Shaping a nanobody against a bacterial anti-sigma factor antagonist

The starting design is a nanobody of 114 residues that sits against a largely helical face of its target, a bacterial anti-sigma factor antagonist. Every structure and every change in binding described here is calculated from modelled interfaces, and none is measured.

Target sequence: MAFNIESEIINNAAKLTLIGELDGGTAPLFKEKIEEVAQAEISKLVLMMDQLEYMSSAGLRILVFAKQKMGSGVEIFLVGTQEMVNDTIEQTGLHHSFHLVESYDFHS

Starting nanobody: QVQLQESGGGLVQAGGSLRLSCAASGSLADADLLGWYRQAPGKQREFVAISVDGITLYAGSVKGRFTISRDNAKNTVYLQMNSLEPEDTAVYYCNVINERGNYWGQGTQVTVSA

A model of the two together, with the target as the first chain:
Amino acid sequence: MAFNIESEIINNAAKLTLIGELDGGTAPLFKEKIEEVAQAEISKLVLMMDQLEYMSSAGLRILVFAKQKMGSGVEIFLVGTQEMVNDTIEQTGLHHSFHLVESYDFHS
Amino acid sequence: QVQLQESGGGLVQAGGSLRLSCAASGSLADADLLGWYRQAPGKQREFVAISVDGITLYAGSVKGRFTISRDNAKNTVYLQMNSLEPEDTAVYYCNVINERGNYWGQGTQVTVSA
Repeated sequence: MAFNIESEIINNAAKLTLIGELDGGTAPLFKEKIEEVAQAEISKLVLMMDQLEYMSSAGLRILVFAKQKMGSGVEIFLVGTQEMVNDTIEQTGLHHSFHLVESYDFHS
Repeated sequence: QVQLQESGGGLVQAGGSLRLSCAASGSLADADLLGWYRQAPGKQREFVAISVDGITLYAGSVKGRFTISRDNAKNTVYLQMNSLEPEDTAVYYCNVINERGNYWGQGTQVTVSA
């Protein structure tokens, strides 16, 4: 599965849509998007992950990067994680550091 | 495959310090994540500290008191624990994740007395 990531700023949230498979070869694209949206004045980073079918430990590496890059003033949401991706996150305990949710309302 | 062995745990009075070590039998060069986790009796294993590409992340309850580090020449990960509190009492586990798997040590007991 080819990896694709798109970004959009909606109010005070950066919406990143992750599609396909995230591994060591594609993790740099994810990191680059994190760096790009980190320049905006946002209070929320929202990762739409319902179309992300696979995430290796390289993807976990970038989630940790995002947490530090955004700082304590930005809440990070992981939306719609599929079972295999969710298991990867939970094995590390990182699910306690993020808001894992099934949906996110950008207009409330 | 990576085998991990923790050491440096023990009994310490509140306010004291301990340094935990985690010796790896395999290379840490290709590790995506290096971490320390802990489990108190009757509780779930919880994140303590993670090191990724020179970036460190700490649980809020230990931030400012604990420091994760590594020595590549010794193939070892460390956790320096300062200003220990009774609530830090737990079994501490070293964790390494790379493309081949998720590896855990056997744990070392840390007990902080009032």

Residues are numbered sequentially along each chain, without an antibody numbering scheme. In the binder's CDR1, Asp32 hydrogen bonds to target Ser57 and forms a salt bridge with Arg61, while Leu33 rests on Leu60. In CDR2, Asp53 also pairs with Arg61, and Ile50, Val52, Ile55 and Leu57 cover target Leu94, Arg61, Val64, Phe65, Lys67 and Gln68. Framework Tyr37 and CDR3 Ile97 meet target Thr92, the tyrosine hydrogen bonding to its backbone. Each trial is compared with the baseline, meaning the best design so far.

Trial 1. Asp53 to Phe in CDR2, together with Ile97 to Val in CDR3, is predicted to weaken binding. In the baseline, Asp53 forms a salt bridge with target Arg61 and Ile97 leans on target Thr92. The variant has no reliable pose, so its contacts cannot be read. Losing the charge pair is a plausible cause, but the two mutations are not separated here, and neither is kept.

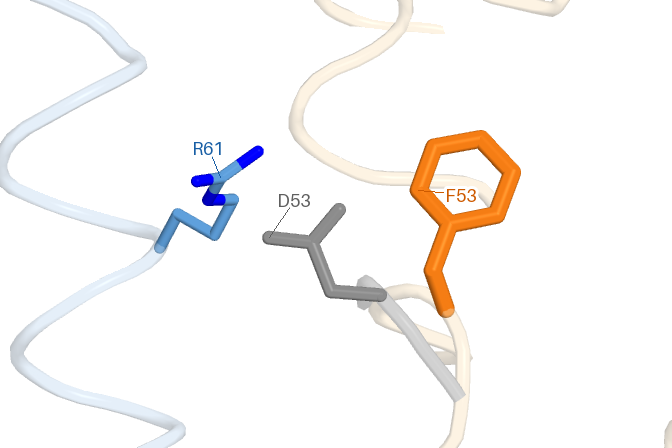
Binder Asp53 to Phe beside target Arg61, with the old side chain in gray, the new one in orange and target residues in blue. The close-ups each come from a single predicted structure, whose polar contacts are dashed; a bond that most other predictions lack is treated as absent in the text.

Trial 2. With Ile97 to Thr, predicted binding is essentially unchanged. The smaller, more polar threonine only grazes target Ser57 and Thr92. Elsewhere, binder Glu99 gains a hydrogen bond to the backbone of target Ala58, and Asp32 replaces Asp53 in packing against Arg61. The isoleucine's contact with Thr92 seems to contribute little, and the baseline stays.

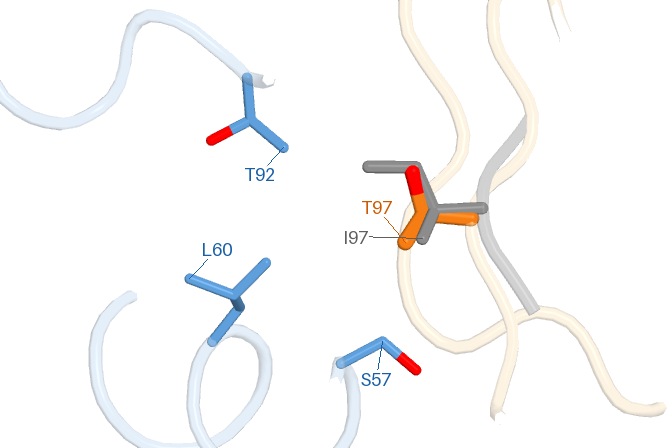
Binder Ile97 to Thr, with target Ser57, Leu60 and Thr92.

Trial 3. Val52 to Ile, in CDR2, is disfavored by the calculation. Valine lies against Arg61 and Val64 on the target helix, whereas the isoleucine variant cannot be placed with confidence. The side chain grows by just one carbon, which suggests a snug site with little spare room. Val52 is retained.

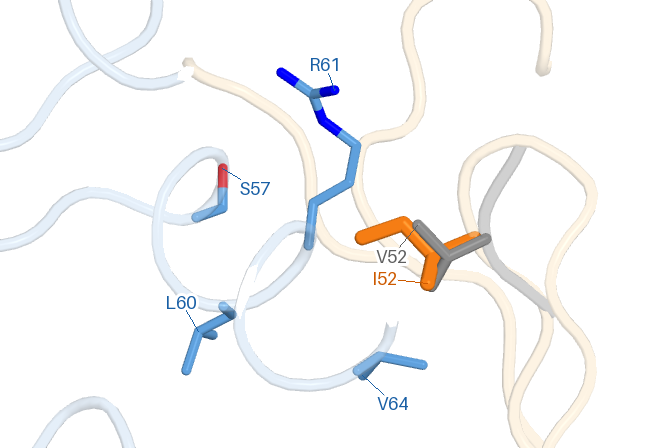
Binder Val52 to Ile, laid onto the earlier design's pose, with target Ser57, Leu60, Arg61 and Val64.

Trial 4. Ile97 to Leu leaves computed binding about where it was. Moving the branch point shifts the side chain's contact from target Thr92 to Ser57, and binder Asp32 again takes over from Asp53 in packing on Arg61. Trading one neighbor for another apparently gains nothing, so the mutation is dropped.

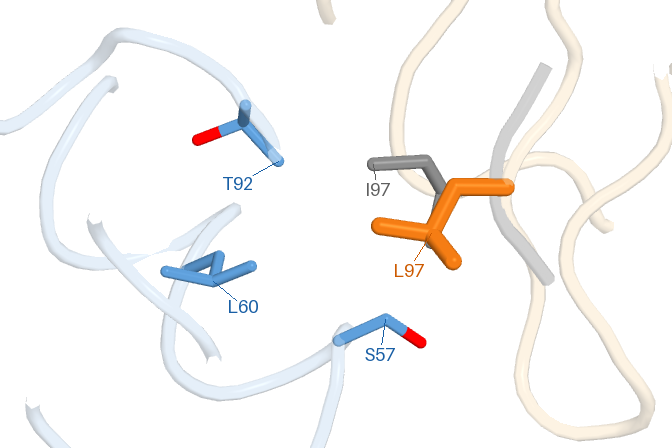
Binder Ile97 to Leu, with target Ser57, Leu60 and Thr92.

Trial 5. The variant carrying Asp53 to Leu is predicted to bind more weakly. Leucine resembles aspartate in shape but has no charge to offer target Arg61, and no dependable pose emerges. Because this mutation stands alone, it supports the inference from trial 1 that the salt bridge helps anchor the binder. Asp53 stays.

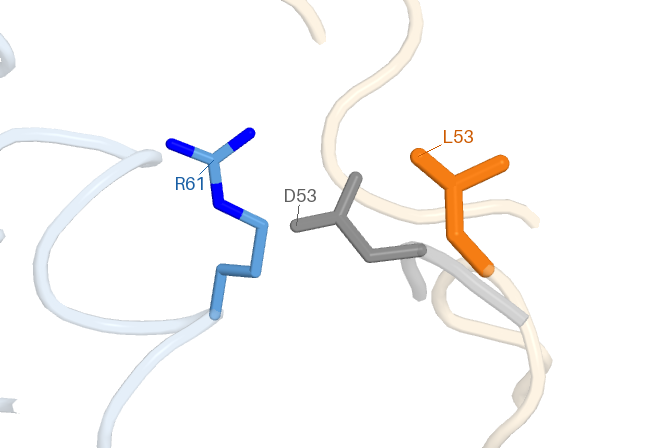
Binder Asp53 to Leu, with target Arg61.

Trial 6. Asn102 to Ser, in CDR3, makes no appreciable difference to predicted binding. Asparagine only brushes target Gln91, and the shorter serine has no lasting contact with the target. Packing on Arg61 passes once more from binder Asp53 to Asp32. A residue at the rim probably has little to lose, and the baseline is unaltered.

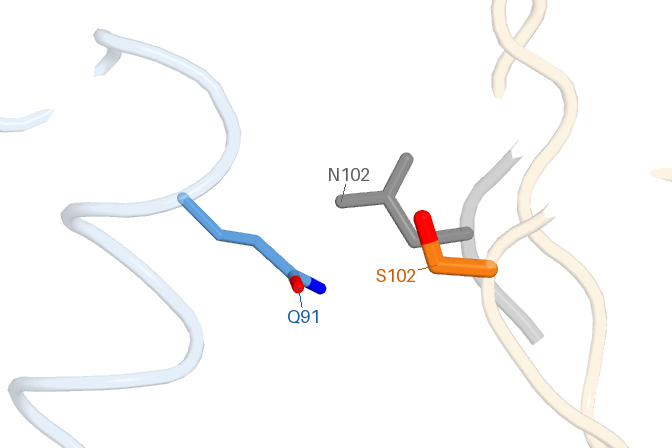
Binder Asn102 to Ser, with target Gln91.

Trial 7. With Ile97 to Tyr, computed binding goes up. Where isoleucine reached only target Thr92, the aromatic ring spans Ser57, Leu60 and Thr92. Binder Asp32 also settles against Ala58 and Arg61, and Glu99 hydrogen bonds to the Ala58 backbone. The likely lesson is one of reach: tyrosine bridges two target helices across a space that isoleucine, threonine and leucine leave partly empty. This design becomes the baseline.

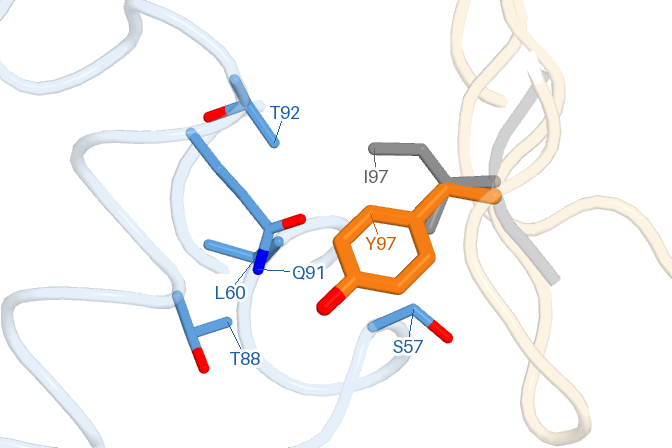
Binder Ile97 to Tyr, with target Ser57, Leu60, Thr88, Gln91 and Thr92.

Trial 8. Ile55 to Asn, in CDR2, is neutral in the calculation. In the current baseline, isoleucine lies across target Val64, Phe65 and Gln68, while asparagine keeps only the contact with Gln68. Giving up that hydrophobic packing costs little, perhaps because the position is partly exposed to water. The mutation is not adopted here.

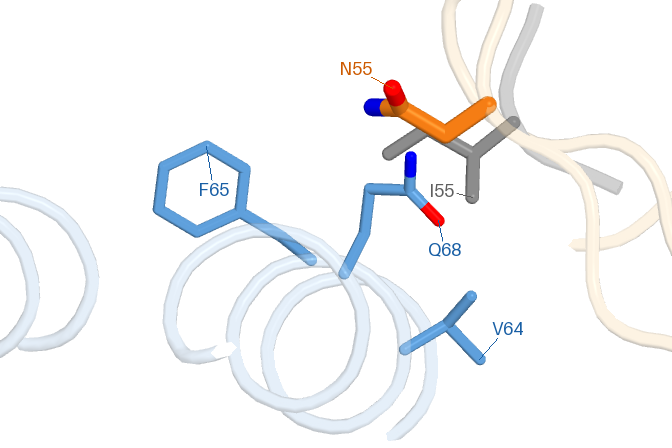
Binder Ile55 to Asn, with target Val64, Phe65 and Gln68.

Trial 9. When Ile55 to Tyr is combined with Tyr97 to Ser, predicted binding is reduced. Tyr55 still meets target Phe65 and Gln68 but leaves Val64. The new serine at binder position 97 loses Leu60 and Thr92 and scarcely reaches target Ser57. Given trial 7, removal of the ring is the likelier cause, although Tyr55 may share the blame. Both mutations are discarded.

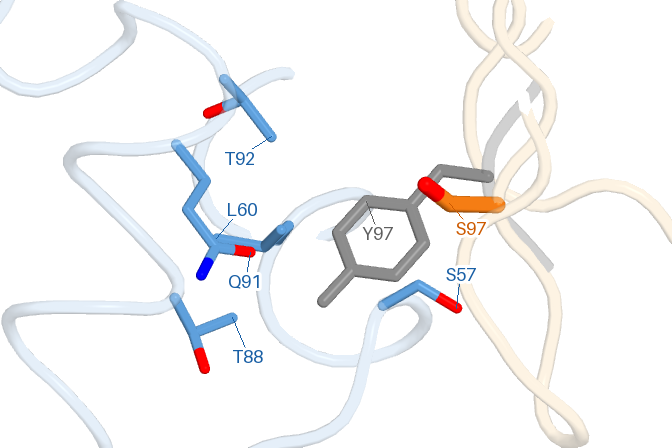
Binder Tyr97 to Ser, with target Ser57, Leu60, Thr88, Gln91 and Thr92.

Trial 10. Glu99 to Asp, in CDR3, neither strengthens nor weakens predicted binding to any clear degree. The shorter acid keeps a backbone hydrogen bond to target Ser57 but gives up the bonds to Ser56 and the Ala58 backbone. Binder Asp32 lets go of Ser57 and Ala58, while binder Ala31 and Leu57 pick up contacts with Arg61 and Lys67, respectively. These polar links may be worth little because water can replace them. The baseline stands.

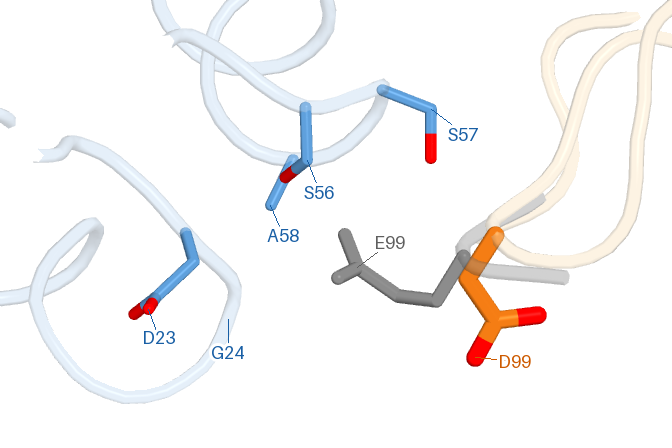
Binder Glu99 to Asp, with target Asp23, Gly24, Ser56, Ser57 and Ala58.

Trial 11. Ala31 to Glu in CDR1, together with Ile55 to Asn, is favored by the calculation. Alanine has no steady partner in the baseline, whereas glutamate lies along target Arg61, which binder Leu33 now touches too. Asn55 contacts Phe65 and Gln68 but not Val64, and binder Asp32 releases Ser57 and Ala58. Since Asn55 alone was neutral on this same baseline, Glu31 probably supplies the gain, alone or in cooperation with it. An acid suits the neighborhood of an arginine, though no new salt bridge appears. Both mutations enter the baseline.

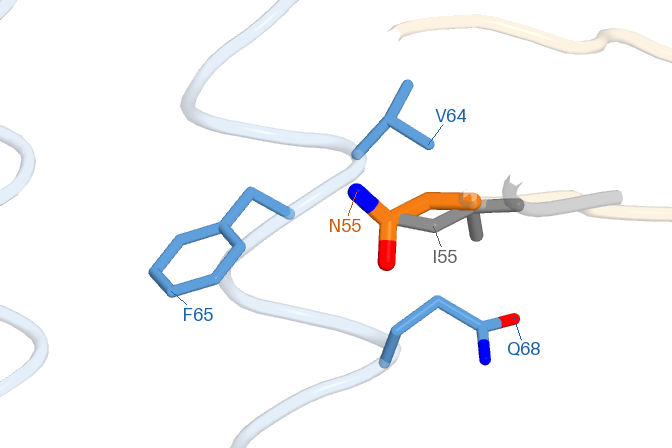
Binder Ile55 to Asn, with target Val64, Phe65 and Gln68.

Trial 12. Leu57 to Glu, in the binder's CDR2, is predicted to strengthen binding. Leucine rests only on target Lys67. Glutamate keeps that contact, extends to Leu94 and target Ser97, and hydrogen bonds to the serine. Nearby, binder Asn55 gains packing on Val64 and a hydrogen bond to Gln68. A long side chain with a polar tip seems well matched to this mixed surface, and the lysine's positive charge may help even without a salt bridge. Glu57 is carried forward.

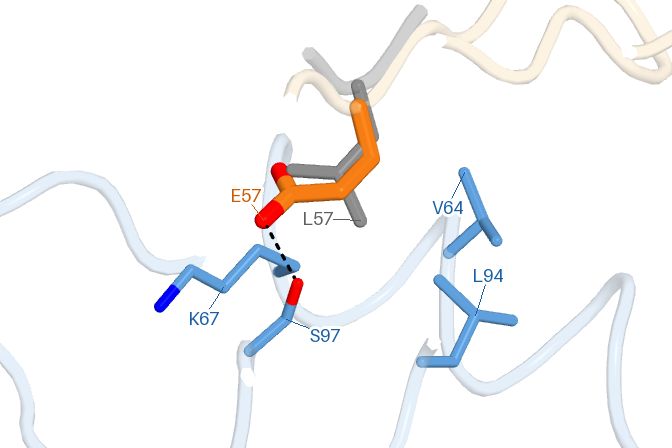
Binder Leu57 to Glu, with target Val64, Lys67, Leu94 and Ser97.

Trial 13. With Leu33 to Asn and Asp53 to Thr, computed binding goes down sharply. In the baseline, Leu33 covers target Ser57 and Leu60 and Asp53 pairs with Arg61; the variant yields no trustworthy pose. It puts a polar group in place of a hydrophobic contact and removes a charge, and either change could do harm. Their shares cannot be separated, and both are rejected.

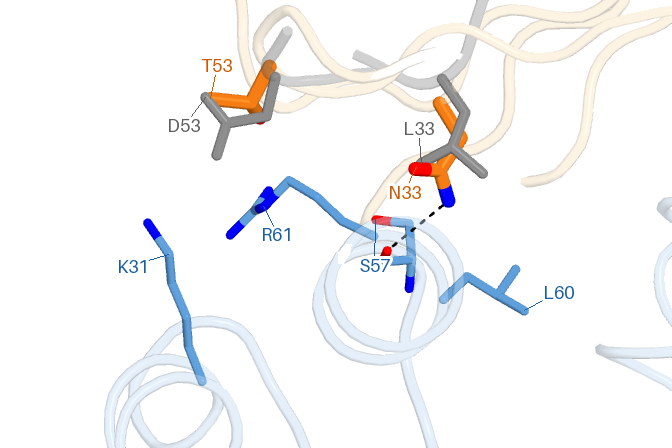
Binder Leu33 to Asn and Asp53 to Thr, with target Lys31, Ser57, Leu60 and Arg61.

Trial 14. Pairing Glu99 to Asp with Asn102 to Ser leaves predicted binding effectively unchanged. Glu99 by now hardly touches target Ser57, while Asp99 hydrogen bonds to it, including through the backbone. Ser102 loses the faint contact with target Gln91. As in trials 6 and 10, extra or missing contacts at this edge seem to matter little, and neither mutation is kept.

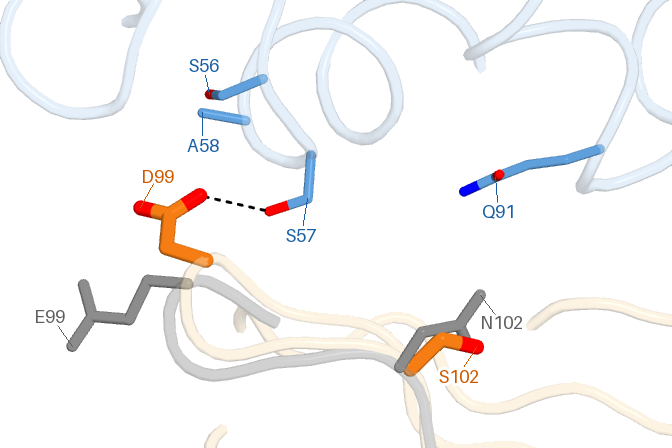
Binder Glu99 to Asp and Asn102 to Ser, with target Ser56, Ser57, Ala58 and Gln91.

Trial 15. The variant with Glu31 to Met in CDR1 and Thr56 to Leu in CDR2 is predicted to bind much more weakly. Locally, little changes: Met31 still lies on target Arg61, and Leu56 keeps the threonine's backbone hydrogen bond to Gln68. Elsewhere, however, binder Asp53 loses its salt bridge to Arg61 and Asn55 its hydrogen bond to Gln68. Those indirect losses may explain the drop, but neither mutation can be singled out. The baseline is kept.

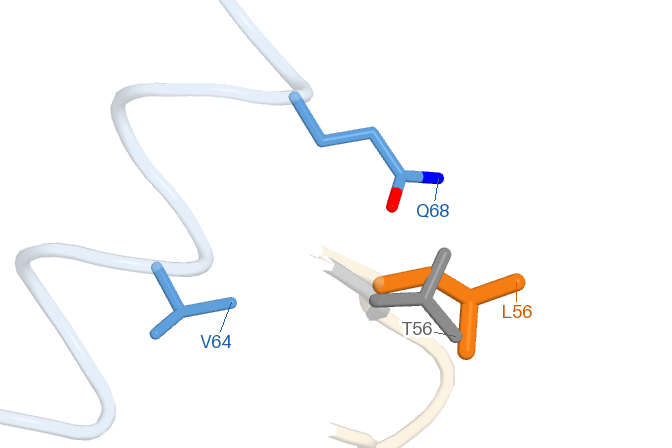
Binder Thr56 to Leu, with target Val64 and Gln68.

Trial 16. Leu33 to Val is strongly disfavored by the calculation. Leucine packs against target Ser57 and Leu60, while the shorter valine misses Leu60 and only skims Ser57. Both residues are hydrophobic, so length and shape appear to be what count. This also makes the loss of Leu33 a credible contributor in trial 13. The leucine stays.

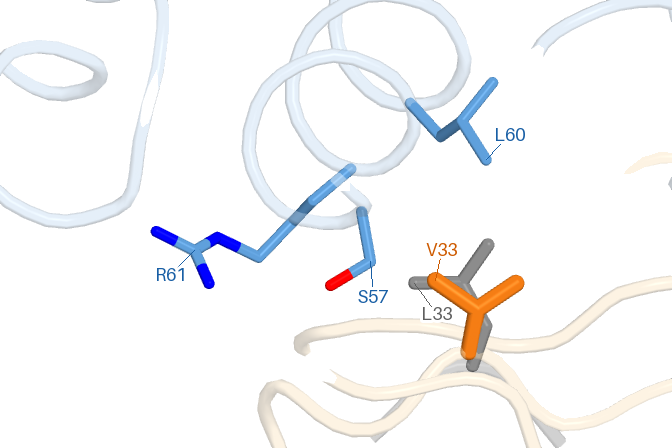
Binder Leu33 to Val, with target Ser57, Leu60 and Arg61.

The best design overall comes from trial 12 and carries Ala31 to Glu, Ile55 to Asn, Leu57 to Glu and Ile97 to Tyr. It is predicted to bind much more tightly than the starting design, and its interface is modelled with confidence. In that model, binder Tyr97 also hydrogen bonds to target Gln91, and framework Phe47 rests on target Gly93.

Final nanobody: QVQLQESGGGLVQAGGSLRLSCAASGSLADEDLLGWYRQAPGKQREFVAISVDGNTEYAGSVKGRFTISRDNAKNTVYLQMNSLEPEDTAVYYCNVYNERGNYWGQGTQVTVSA

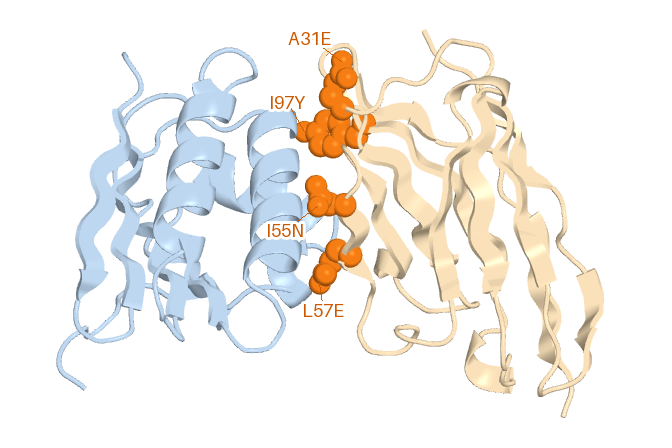
The whole final complex, with the target in pale blue, the binder in pale orange and the side chains that differ from the start as orange spheres.

For this target, the predictions favor a binder that covers Leu60 and surrounds Arg61 with acidic side chains. That means leucine at binder position 33, a large aromatic residue at 97 reaching across to target Thr92, aspartate at 53 for the salt bridge, and probably glutamate at 31. They also favor a compact valine at binder position 52 and glutamate at 57, facing target Lys67, Leu94 and Ser97. Binder position 55 accepts isoleucine or asparagine, and the conservative swaps at 99 and 102 matter little. Tyr37, Phe47 and Ile50 line the interface but remain untested. The changes to avoid are shortening Leu33, enlarging Val52, removing the charge of Asp53, giving up the ring of Tyr97, and replacing Glu31 and Thr56 together with hydrophobic residues.